The target is HapK, a REDY-like protein from Thiothrix.

Target sequence: MAQIIIKYKLKAGVTREQYENWTRTTDYPTMRGLTRVARFVNYRTVRNLLSDAAPTVDYVEFFDIADMDGFLGEDMGSSTVQAVMSEFMQFVDAPEFLIAEEVV

Starting binder sequence: MMSEEDLRSFLNVFEEIYRLMPEEDPDDARQFREYIDQFEAAKRSDKGIIFAIANLMLWLAQSVARRIKDRRRKREMERLIRRLRRLIRRLKQ

Here is the predicted structure of the unmutated complex.
Amino acid sequence: MAQIIIKYKLKAGVTREQYENWTRTTDYPTMRGLTRVARFVNYRTVRNLLSDAAPTVDYVEFFDIADMDGFLGEDMGSSTVQAVMSEFMQFVDAPEFLIAEEVV
Amino acid sequence: MMSEEDLRSFLNVFEEIYRLMPEEDPDDARQFREYIDQFEAAKRSDKGIIFAIANLMLWLAQSVARRIKDRRRKREMERLIRRLRRLIRRLKQ
């Protein structure tokens, strides 16, 4: 099963509470409701393991995708995903999107 | 593989959208420029990659459009977004 990993910082002026409220009330219900999304979790970074420097990203998201071609070809262009992701883009700065697979 | 004519059409609409962005959010404008570069670099890649980049650019443009206060500029951005959506639909075919 392939994954999409998304890493980013919040835009200036966006608080953790504001964003996480949106995450719980909009992002999670919408994206977890897609048949091709087997699992979706968003991790808030807490601190660097090896230094006092602030983490370079505020959040890392993981999507387990059952059918990547279908997700890219059907879901990404759907009105449901467009609505949620256009809201996502209002909260976040410079998101990086990665397709990954487990090393078995 | 995307045709030269399709590539030119995408790049034209991307540049028009980019022209409207810096006043609203310079960080989003910089990100959109990076997506243009990625799209062009991927022009010979699989359609899935090209399609994914185009949708990301569409999401970002929609996000910026919501924040445009000037009515004339907002209508222009919305027109460009409709053009981009049509181009994406053609690419899917």
């Amino acid at each position: 099963m392939a994954q999409i990993i998304i890493k980013y910082k919040l835009k200036a002026g966006v608080t953790r509470e504001q964003y996480e409220n949106w995450t719980r009330t909009t992002d999670y219900p919408t994206m977890r409701g897609l048949t091709r999304v087997a699992r979706f979790v968003n991790y808030r970074t807490v601190r660097n393991l090896l230094s006092d420097a602030a983490p370079t990203v505020d959040y890392v998201e993981f999507f387990d995708i059952a059918d990547m071609d279908g997700f890219l070809g059907e879901d990404m262009g759907s009105s449901t995903v467009q609505a949620v992701m256009s809201e996502f883009m209002q909260f976040v700065d410079a998101p990086e999107f990665l397709i990954a697979e487990e090393v078995v | 593989m995307m045709s030269e004519e399709d590539l030119r059409s995408f790049l034209n609409v991307f540049e028009e959208i980019y022209r409207l962005m810096p006043e609203e959010d310079p960080d989003d404008a910089r990100q959109f420029r990076e997506y243009i570069d990625q799209f062009e670099a991927a022009k010979r890649s699989d359609k899935g990659i090209i399609f994914a980049i185009a949708n990301l650019m569409l999401w970002l443009a929609q996000s910026v459009a919501r924040r445009i206060k000037d009515r004339r500029r907002k209508r222009e951005m919305e027109r460009l977004i409709r053009r981009l959506r049509r181009l994406i639909r053609r690419l899917k075919q």

The structures and rankings below are all computed; nothing here has been measured, so read every effect on binding as a model's reasonable guess.

The first variant carries D27E and L56I. In the starting binder, Asp27 on the second helix sits near the target's Asp93, a like charge, while Leu56 on the third helix packs against the target's Phe97. The variant ranks far higher than the start and becomes the incumbent. Ile56 now reaches the target's Met76 as well as Phe97, and Glu27 makes only marginal contact with Asp93. The broader nonpolar contact may help, but the two substitutions are not separated.

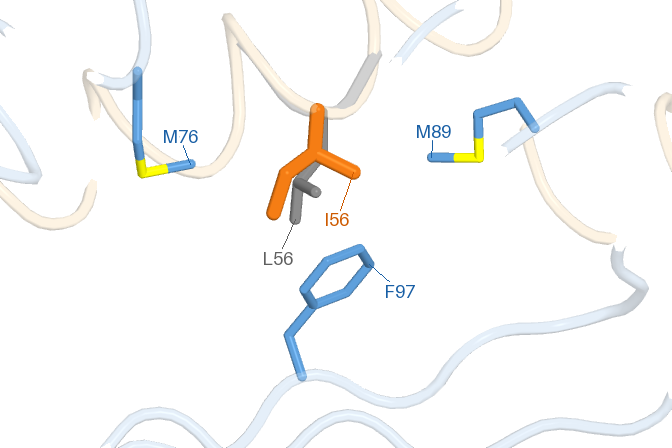
L56I near the target's Met76, Met89 and Phe97, with the old side chain gray, the new one orange and the target's residues blue. The close-ups each come from a single predicted structure, whose polar contacts are dashed; the text goes by what most predictions agree on, which may be fewer bonds.

Next come F51G, A52L, I56L and S63G, all on the third helix. In the incumbent, Phe51 packs on the target's Leu72 and Gly73, Ala52 on Met76, and Ile56 on Met76 and Phe97; Ser63 touches Met89 and hydrogen-bonds to the backbone of Gln90. The calculation strongly disfavors this variant, and the incumbent stays. The model does not place it reliably, so its new contacts cannot be read. Losing Phe51's aromatic surface is one plausible cost among four changes.

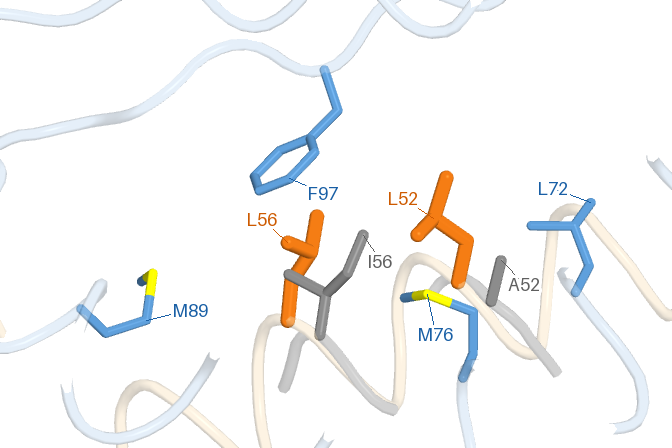
I56L and A52L, drawn with the target's Leu72, Met76, Met89 and Phe97.

The following variant combines E27Y, Q31M, F51H and N55Q. Glu27 only grazes the target's Asp93, Gln31 packs on Ala94, Phe51 covers Leu72 and Gly73, and Asn55 packs on Met76. The set ranks lower, so the incumbent is kept. Tyr27 gains contacts with the target's Lys11 and Asp93, and Met31 adds Asp93, yet His51 keeps only a slight touch on Leu72. Gln55 still packs on Met76. The more polar histidine probably suits this nonpolar patch less well, though the blame cannot be assigned.

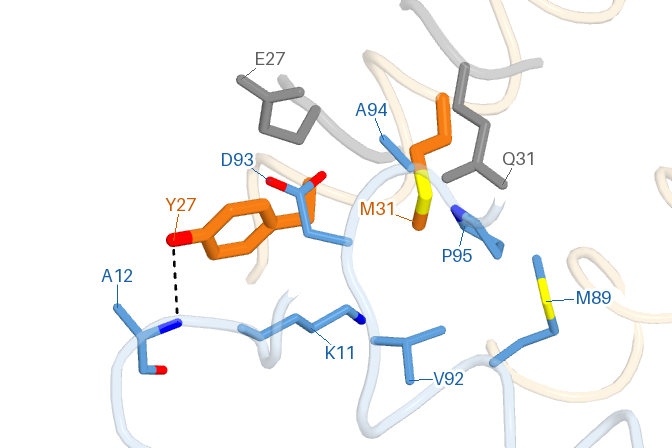
Q31M and E27Y beside target residues including Lys11, Asp93, Ala94 and Pro95.

S63N and R85K come together next. Ser63 packs on the target's Met89 and bonds to the backbone of Gln90; Arg85, on the fourth helix, lies at the rim with a faint contact to Gln82. The pair is predicted to be highly deleterious, and the incumbent remains. Asn63 still packs on Met89 but bonds to that residue's backbone instead of Gln90's, and Lys85 has no lasting contact. Asparagine's extra bulk may disturb a close fit.

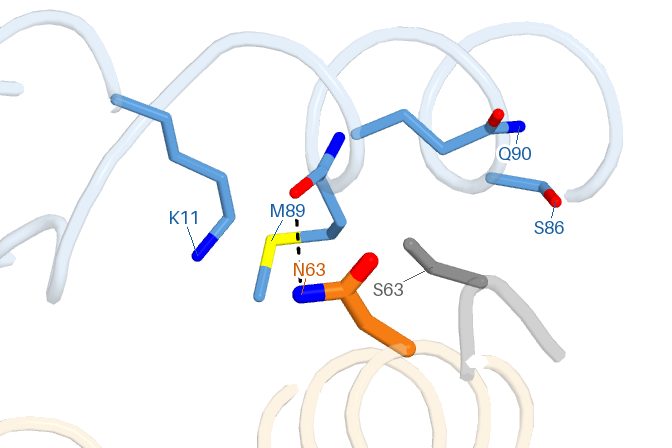
S63N with the target's Lys11, Ser86, Met89 and Gln90.

Y35D and S63V follow. Tyr35 on the second helix hydrogen-bonds to the backbone of the target's Pro95, and Ser63 has the role just described. The modelled interaction gets much weaker; the incumbent holds. Asp35 has no steady partner, while Val63 packs on the target's Ser86, Met89 and Gln90 but cannot hydrogen-bond through its side chain. Two lost hydrogen bonds are a reasonable explanation, with no way to weigh one against the other.

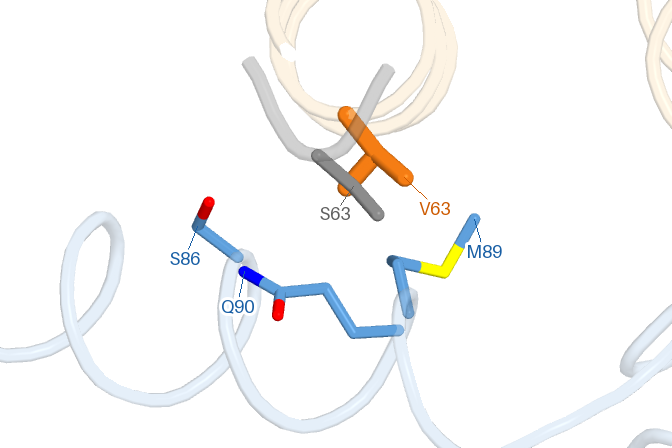
S63V against the target's Ser86, Met89 and Gln90.

S63N returns, now paired with R66Q. Arg66, one turn along the third helix from Ser63, hydrogen-bonds to the target's Ser86. This variant also ranks far lower, leaving the incumbent in place. Asn63 bonds to Ser86 and packs on Met89 and Gln90, whereas Gln66 only brushes Ser86. Asparagine at 63 is common to two heavily disfavored variants, which casts suspicion on it without proving the case.

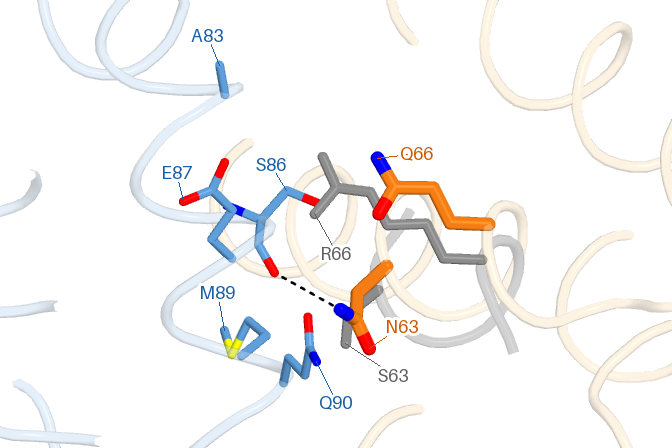
S63N and R66Q near target residues including Ser86, Met89 and Gln90.

Now W59L and R85S. Trp59, in the middle of the third helix, spreads over the target's Met76, Val81, Gln82, Met85, Met89 and Phe97; Arg85 again has its faint contact with Gln82. The calculation disfavors the pair by a wide margin, and the incumbent survives. Leu59 keeps Gln82, Met85 and Met89 and adds Ser86, but gives up Met76, Val81 and Phe97. The smaller nonpolar footprint may contribute.

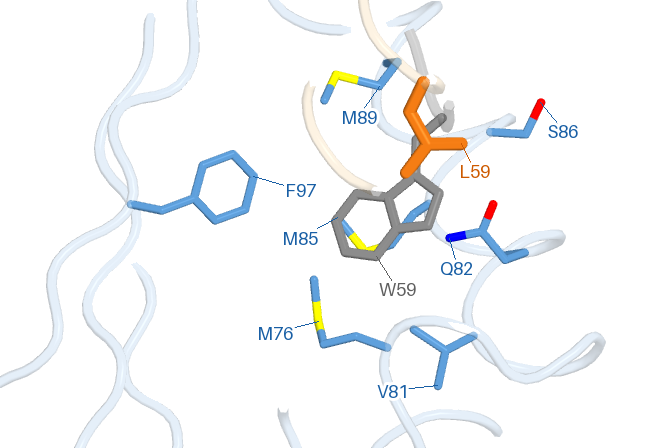
W59L among target residues including Met76, Gln82, Met85, Met89 and Phe97.

The next four substitutions are D28T, A52V, L60M and R67Q. Asp28 forms a salt bridge with the target's Lys11, though it also lies near Asp93. Ala52 packs on Met76, Leu60 packs on Met89, and Arg67 sits close to Lys11, a like charge. Predicted binding is far worse, so nothing carries forward. Thr28 keeps a hydrogen bond to Lys11 but no charge to pair with it, a likely loss. Val52 reaches Leu72 and Met76, Met60 still packs on Met89, and Gln67 lightly touches Gln90.

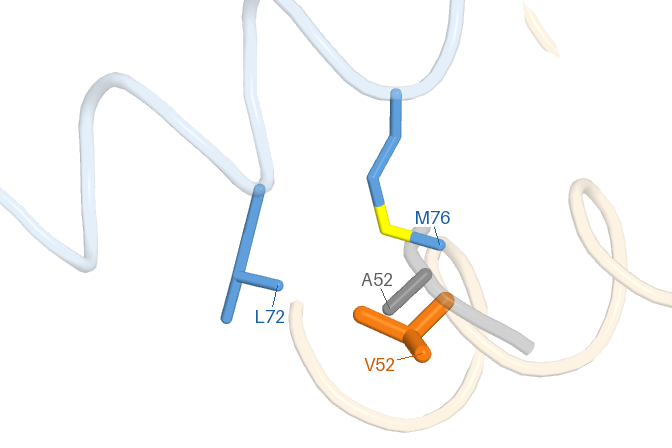
A52V facing the target's Leu72 and Met76.

A52Y and W59D then change two neighboring parts of the central contact: Ala52 on the target's Met76, and Trp59 on its broad, mostly nonpolar surface. The result ranks far lower, and the incumbent stands. The model gives no dependable placement, so neither new side chain's contacts can be trusted. A charged aspartate facing methionines and a phenylalanine is an unpromising match, but bulky Tyr52 is present too.

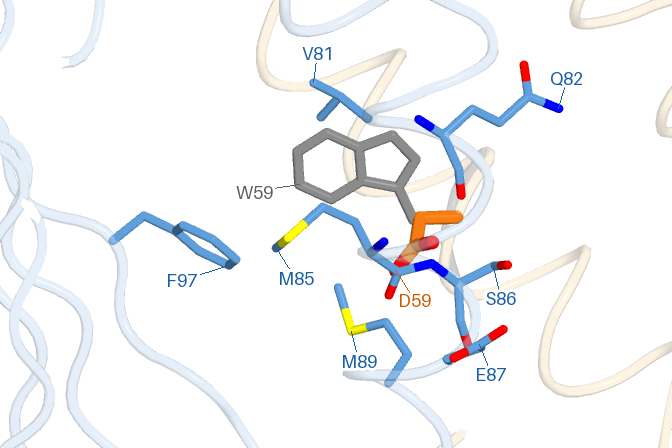
W59D, laid onto the earlier design's pose, beside target residues including Met85, Met89 and Phe97.

E27R and A52N make the next variant. Glu27 has little contact with the target's Asp93, and Ala52 packs on Met76. The combination is predicted to be deleterious, and the incumbent is retained. Arg27 does form a salt bridge with Asp93, and Asn52 packs on both Leu72 and Met76. Tyr35, however, loses its hydrogen bond to the backbone of Pro95. The gained contacts do not explain the lower rank; a polar Asn52 against nonpolar neighbors may be part of it.

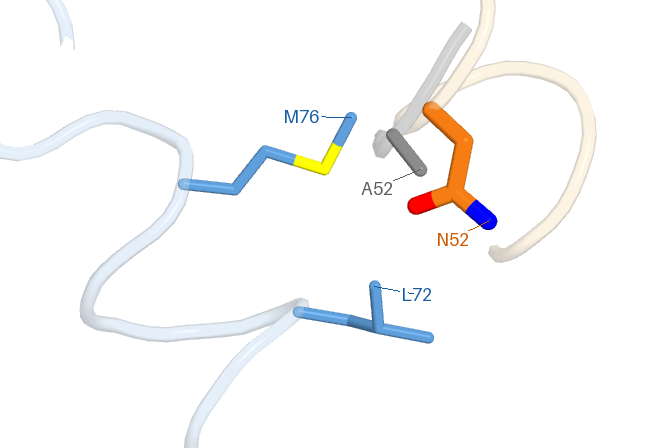
A52N next to the target's Leu72 and Met76.

W59D reappears, this time with R66D. Trp59 still covers its wide patch, and Arg66 hydrogen-bonds to the target's Ser86. Once more the modelled interaction is much weaker, and the incumbent is unchanged. This variant can be placed: Asp59 retains only Gln82 and Met85, and Asp66 barely meets Ser86 and Gln90. Putting a charge where an aromatic ring covered nonpolar side chains is a likely cost.

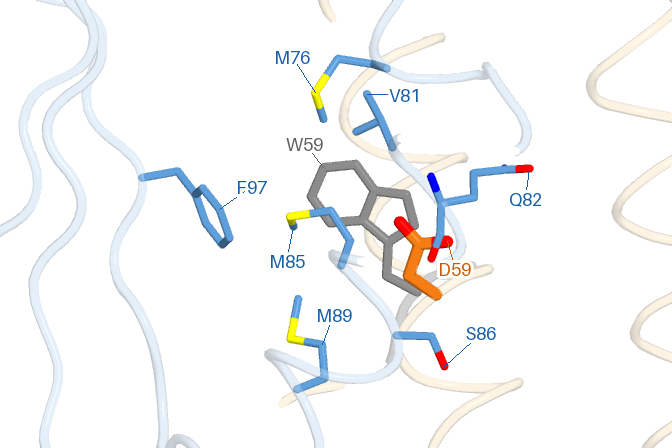
W59D with target residues including Met76, Gln82, Met85, Met89 and Phe97.

Next are G48S and W59A. Gly48, near the start of the third helix, scarcely touches the target's Leu72, while Trp59 makes the broad contact already described. The calculation favors this variant, which becomes the new incumbent. Ser48 hydrogen-bonds to the target's Asp69 and packs on Asp69 and Leu72; Ala59 packs only on Met85. The new polar contact may help. Why alanine fares well at 59 when leucine sat in a poor variant is not clear from the contacts.

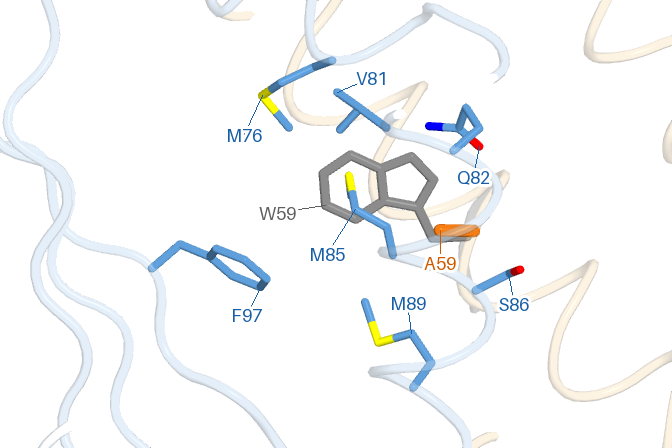
W59A with target residues including Met76, Gln82, Met85, Met89 and Phe97.

Against this new incumbent come L58Y and S63T. Leu58 packs on the target's Gln82; Ser63 packs on Ser86 and Met89 and bonds to the backbone of Gln90. The pair ranks lower and is not kept. Tyr58 still packs on Gln82, and Thr63 shifts its hydrogen bond to the backbone of Ser86. Threonine's added methyl group may crowd the site, though Tyr58 could matter as well.

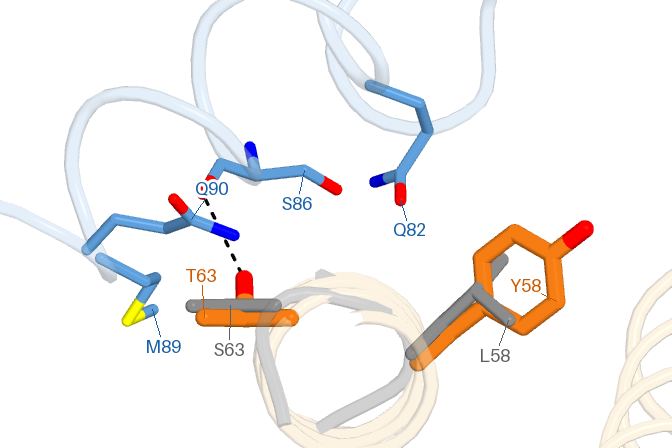
S63T and L58Y near the target's Gln82, Ser86, Met89 and Gln90.

S63A and R66A strip two polar side chains at once: Ser63 with its bond to the backbone of Gln90, and Arg66 with its bond to Ser86. The prediction is essentially neutral, and the incumbent stays. Ala63 packs on Met89 and Gln90, while Ala66 barely touches Gln90. Together, then, these two hydrogen bonds appear dispensable in the model, perhaps because small Ala63 still fits.

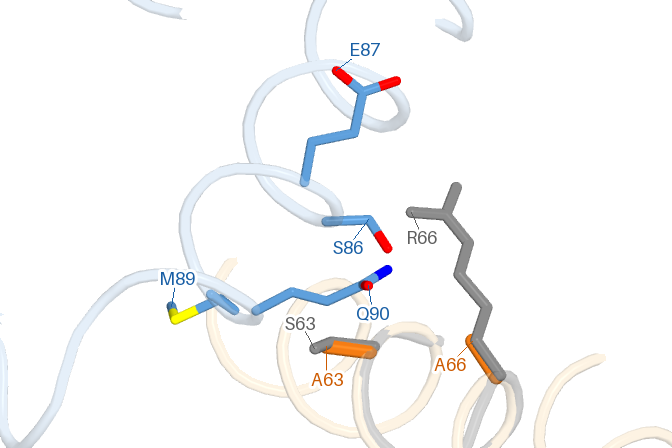
S63A and R66A among the target's Ser86, Glu87, Met89 and Gln90.

E27T and R66N come next. Glu27 now packs on the target's Asp93, and Arg66 hydrogen-bonds to Ser86. This variant is also predicted to be about neutral, so the incumbent is not replaced. Thr27 still packs on Asp93 without bringing a like charge, and Asn66 makes only light contact with Ser86 and Gln90. Both positions look tolerant here, although offsetting effects cannot be excluded.

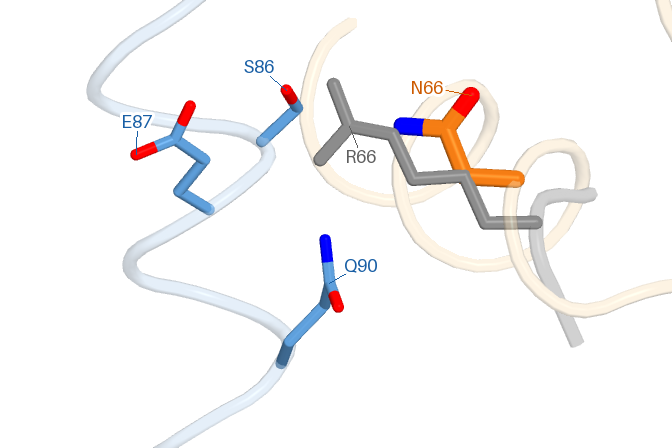
R66N close to the target's Ser86, Glu87 and Gln90.

L58Q is then combined with S63T. As before, Leu58 packs on the target's Gln82, and Ser63 contacts Ser86, Met89 and the backbone of Gln90. The variant is disfavored by the calculation, and the incumbent remains. Gln58 adds a hydrogen bond to Gln82, yet that does not rescue the rank. Thr63 makes the same contacts as in its earlier appearance, so its extra size is again a possible cause.

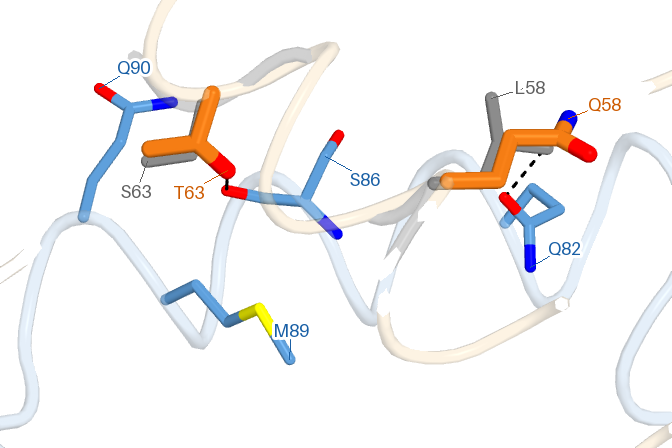
S63T and L58Q with the target's Gln82, Ser86, Met89 and Gln90.

A52G, N55Y, R66Q and L84F form the next variant. Ala52 packs on the target's Leu72 and Met76; Asn55 packs on Met76, and its backbone hydrogen-bonds to Gln82. Arg66 bonds to Ser86, and Leu84 on the fourth helix has no steady target contact. The variant ranks higher and replaces the incumbent. Tyr55 packs on Gly73, Met76 and Gly77, keeping the backbone bond, while Gly52 makes only slight contact. Gln66 bonds to Ser86 and Gln90; Phe84 still has no steady target contact. Tyrosine's larger aromatic surface is a plausible contributor, but the four changes are not separated.

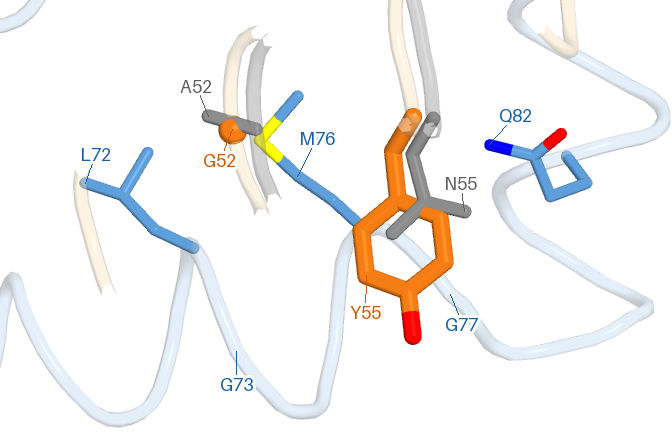
N55Y and A52G beside the target's Leu72, Gly73, Met76, Gly77 and Gln82.

That last variant is the overall best, ranking far above the starting binder.

Final binder sequence: MMSEEDLRSFLNVFEEIYRLMPEEDPEDARQFREYIDQFEAAKRSDKSIIFGIAYIMLALAQSVAQRIKDRRRKREMERLIRRFRRLIRRLKQ

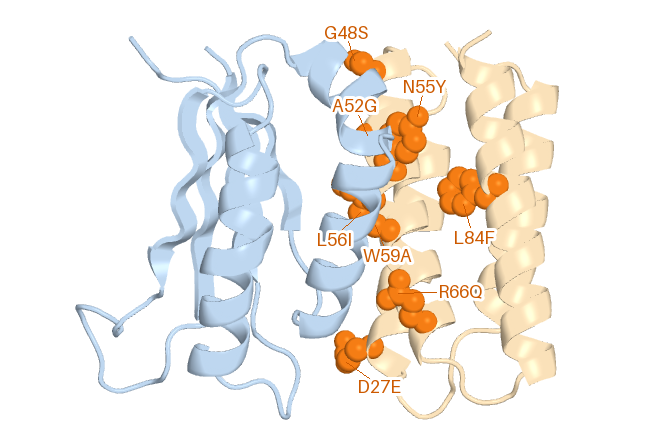
The whole final complex, with the target pale blue, the binder pale orange, and the side chains that differ from the start shown as orange spheres.

The predictions favor a binder whose third helix lies along the target's nonpolar surface. Position 56 suits isoleucine, packing on Met76 and Phe97, and position 51 suits phenylalanine near Gly73; glycine and histidine at 51 appear only in disfavored sets. Tyrosine at 55 covers Gly73, Met76 and Gly77. Close by, position 52 seems to want a very small residue: leucine, valine, tyrosine and asparagine all occur in losing variants, glycine in the best one. At 59, alanine is acceptable, while aspartate is best avoided.

Around this core, polar groups do specific jobs. Ser48 meets Asp69, Asp25 and Asp28 pair with Lys11, and Lys92 pairs with Glu74. Position 63 favors something small: serine is kept and alanine is tolerated, but asparagine, valine and threonine accompany lower ranks. Position 66 is more forgiving, with glutamine in the best design and alanine or asparagine in neutral variants. Leucine at 58 is the safer choice, since tyrosine and glutamine both come with losses, though always alongside S63T. Most of these lessons rest on combined substitutions, so they are better used as leads than as rules. Added contacts alone do not guarantee a better prediction.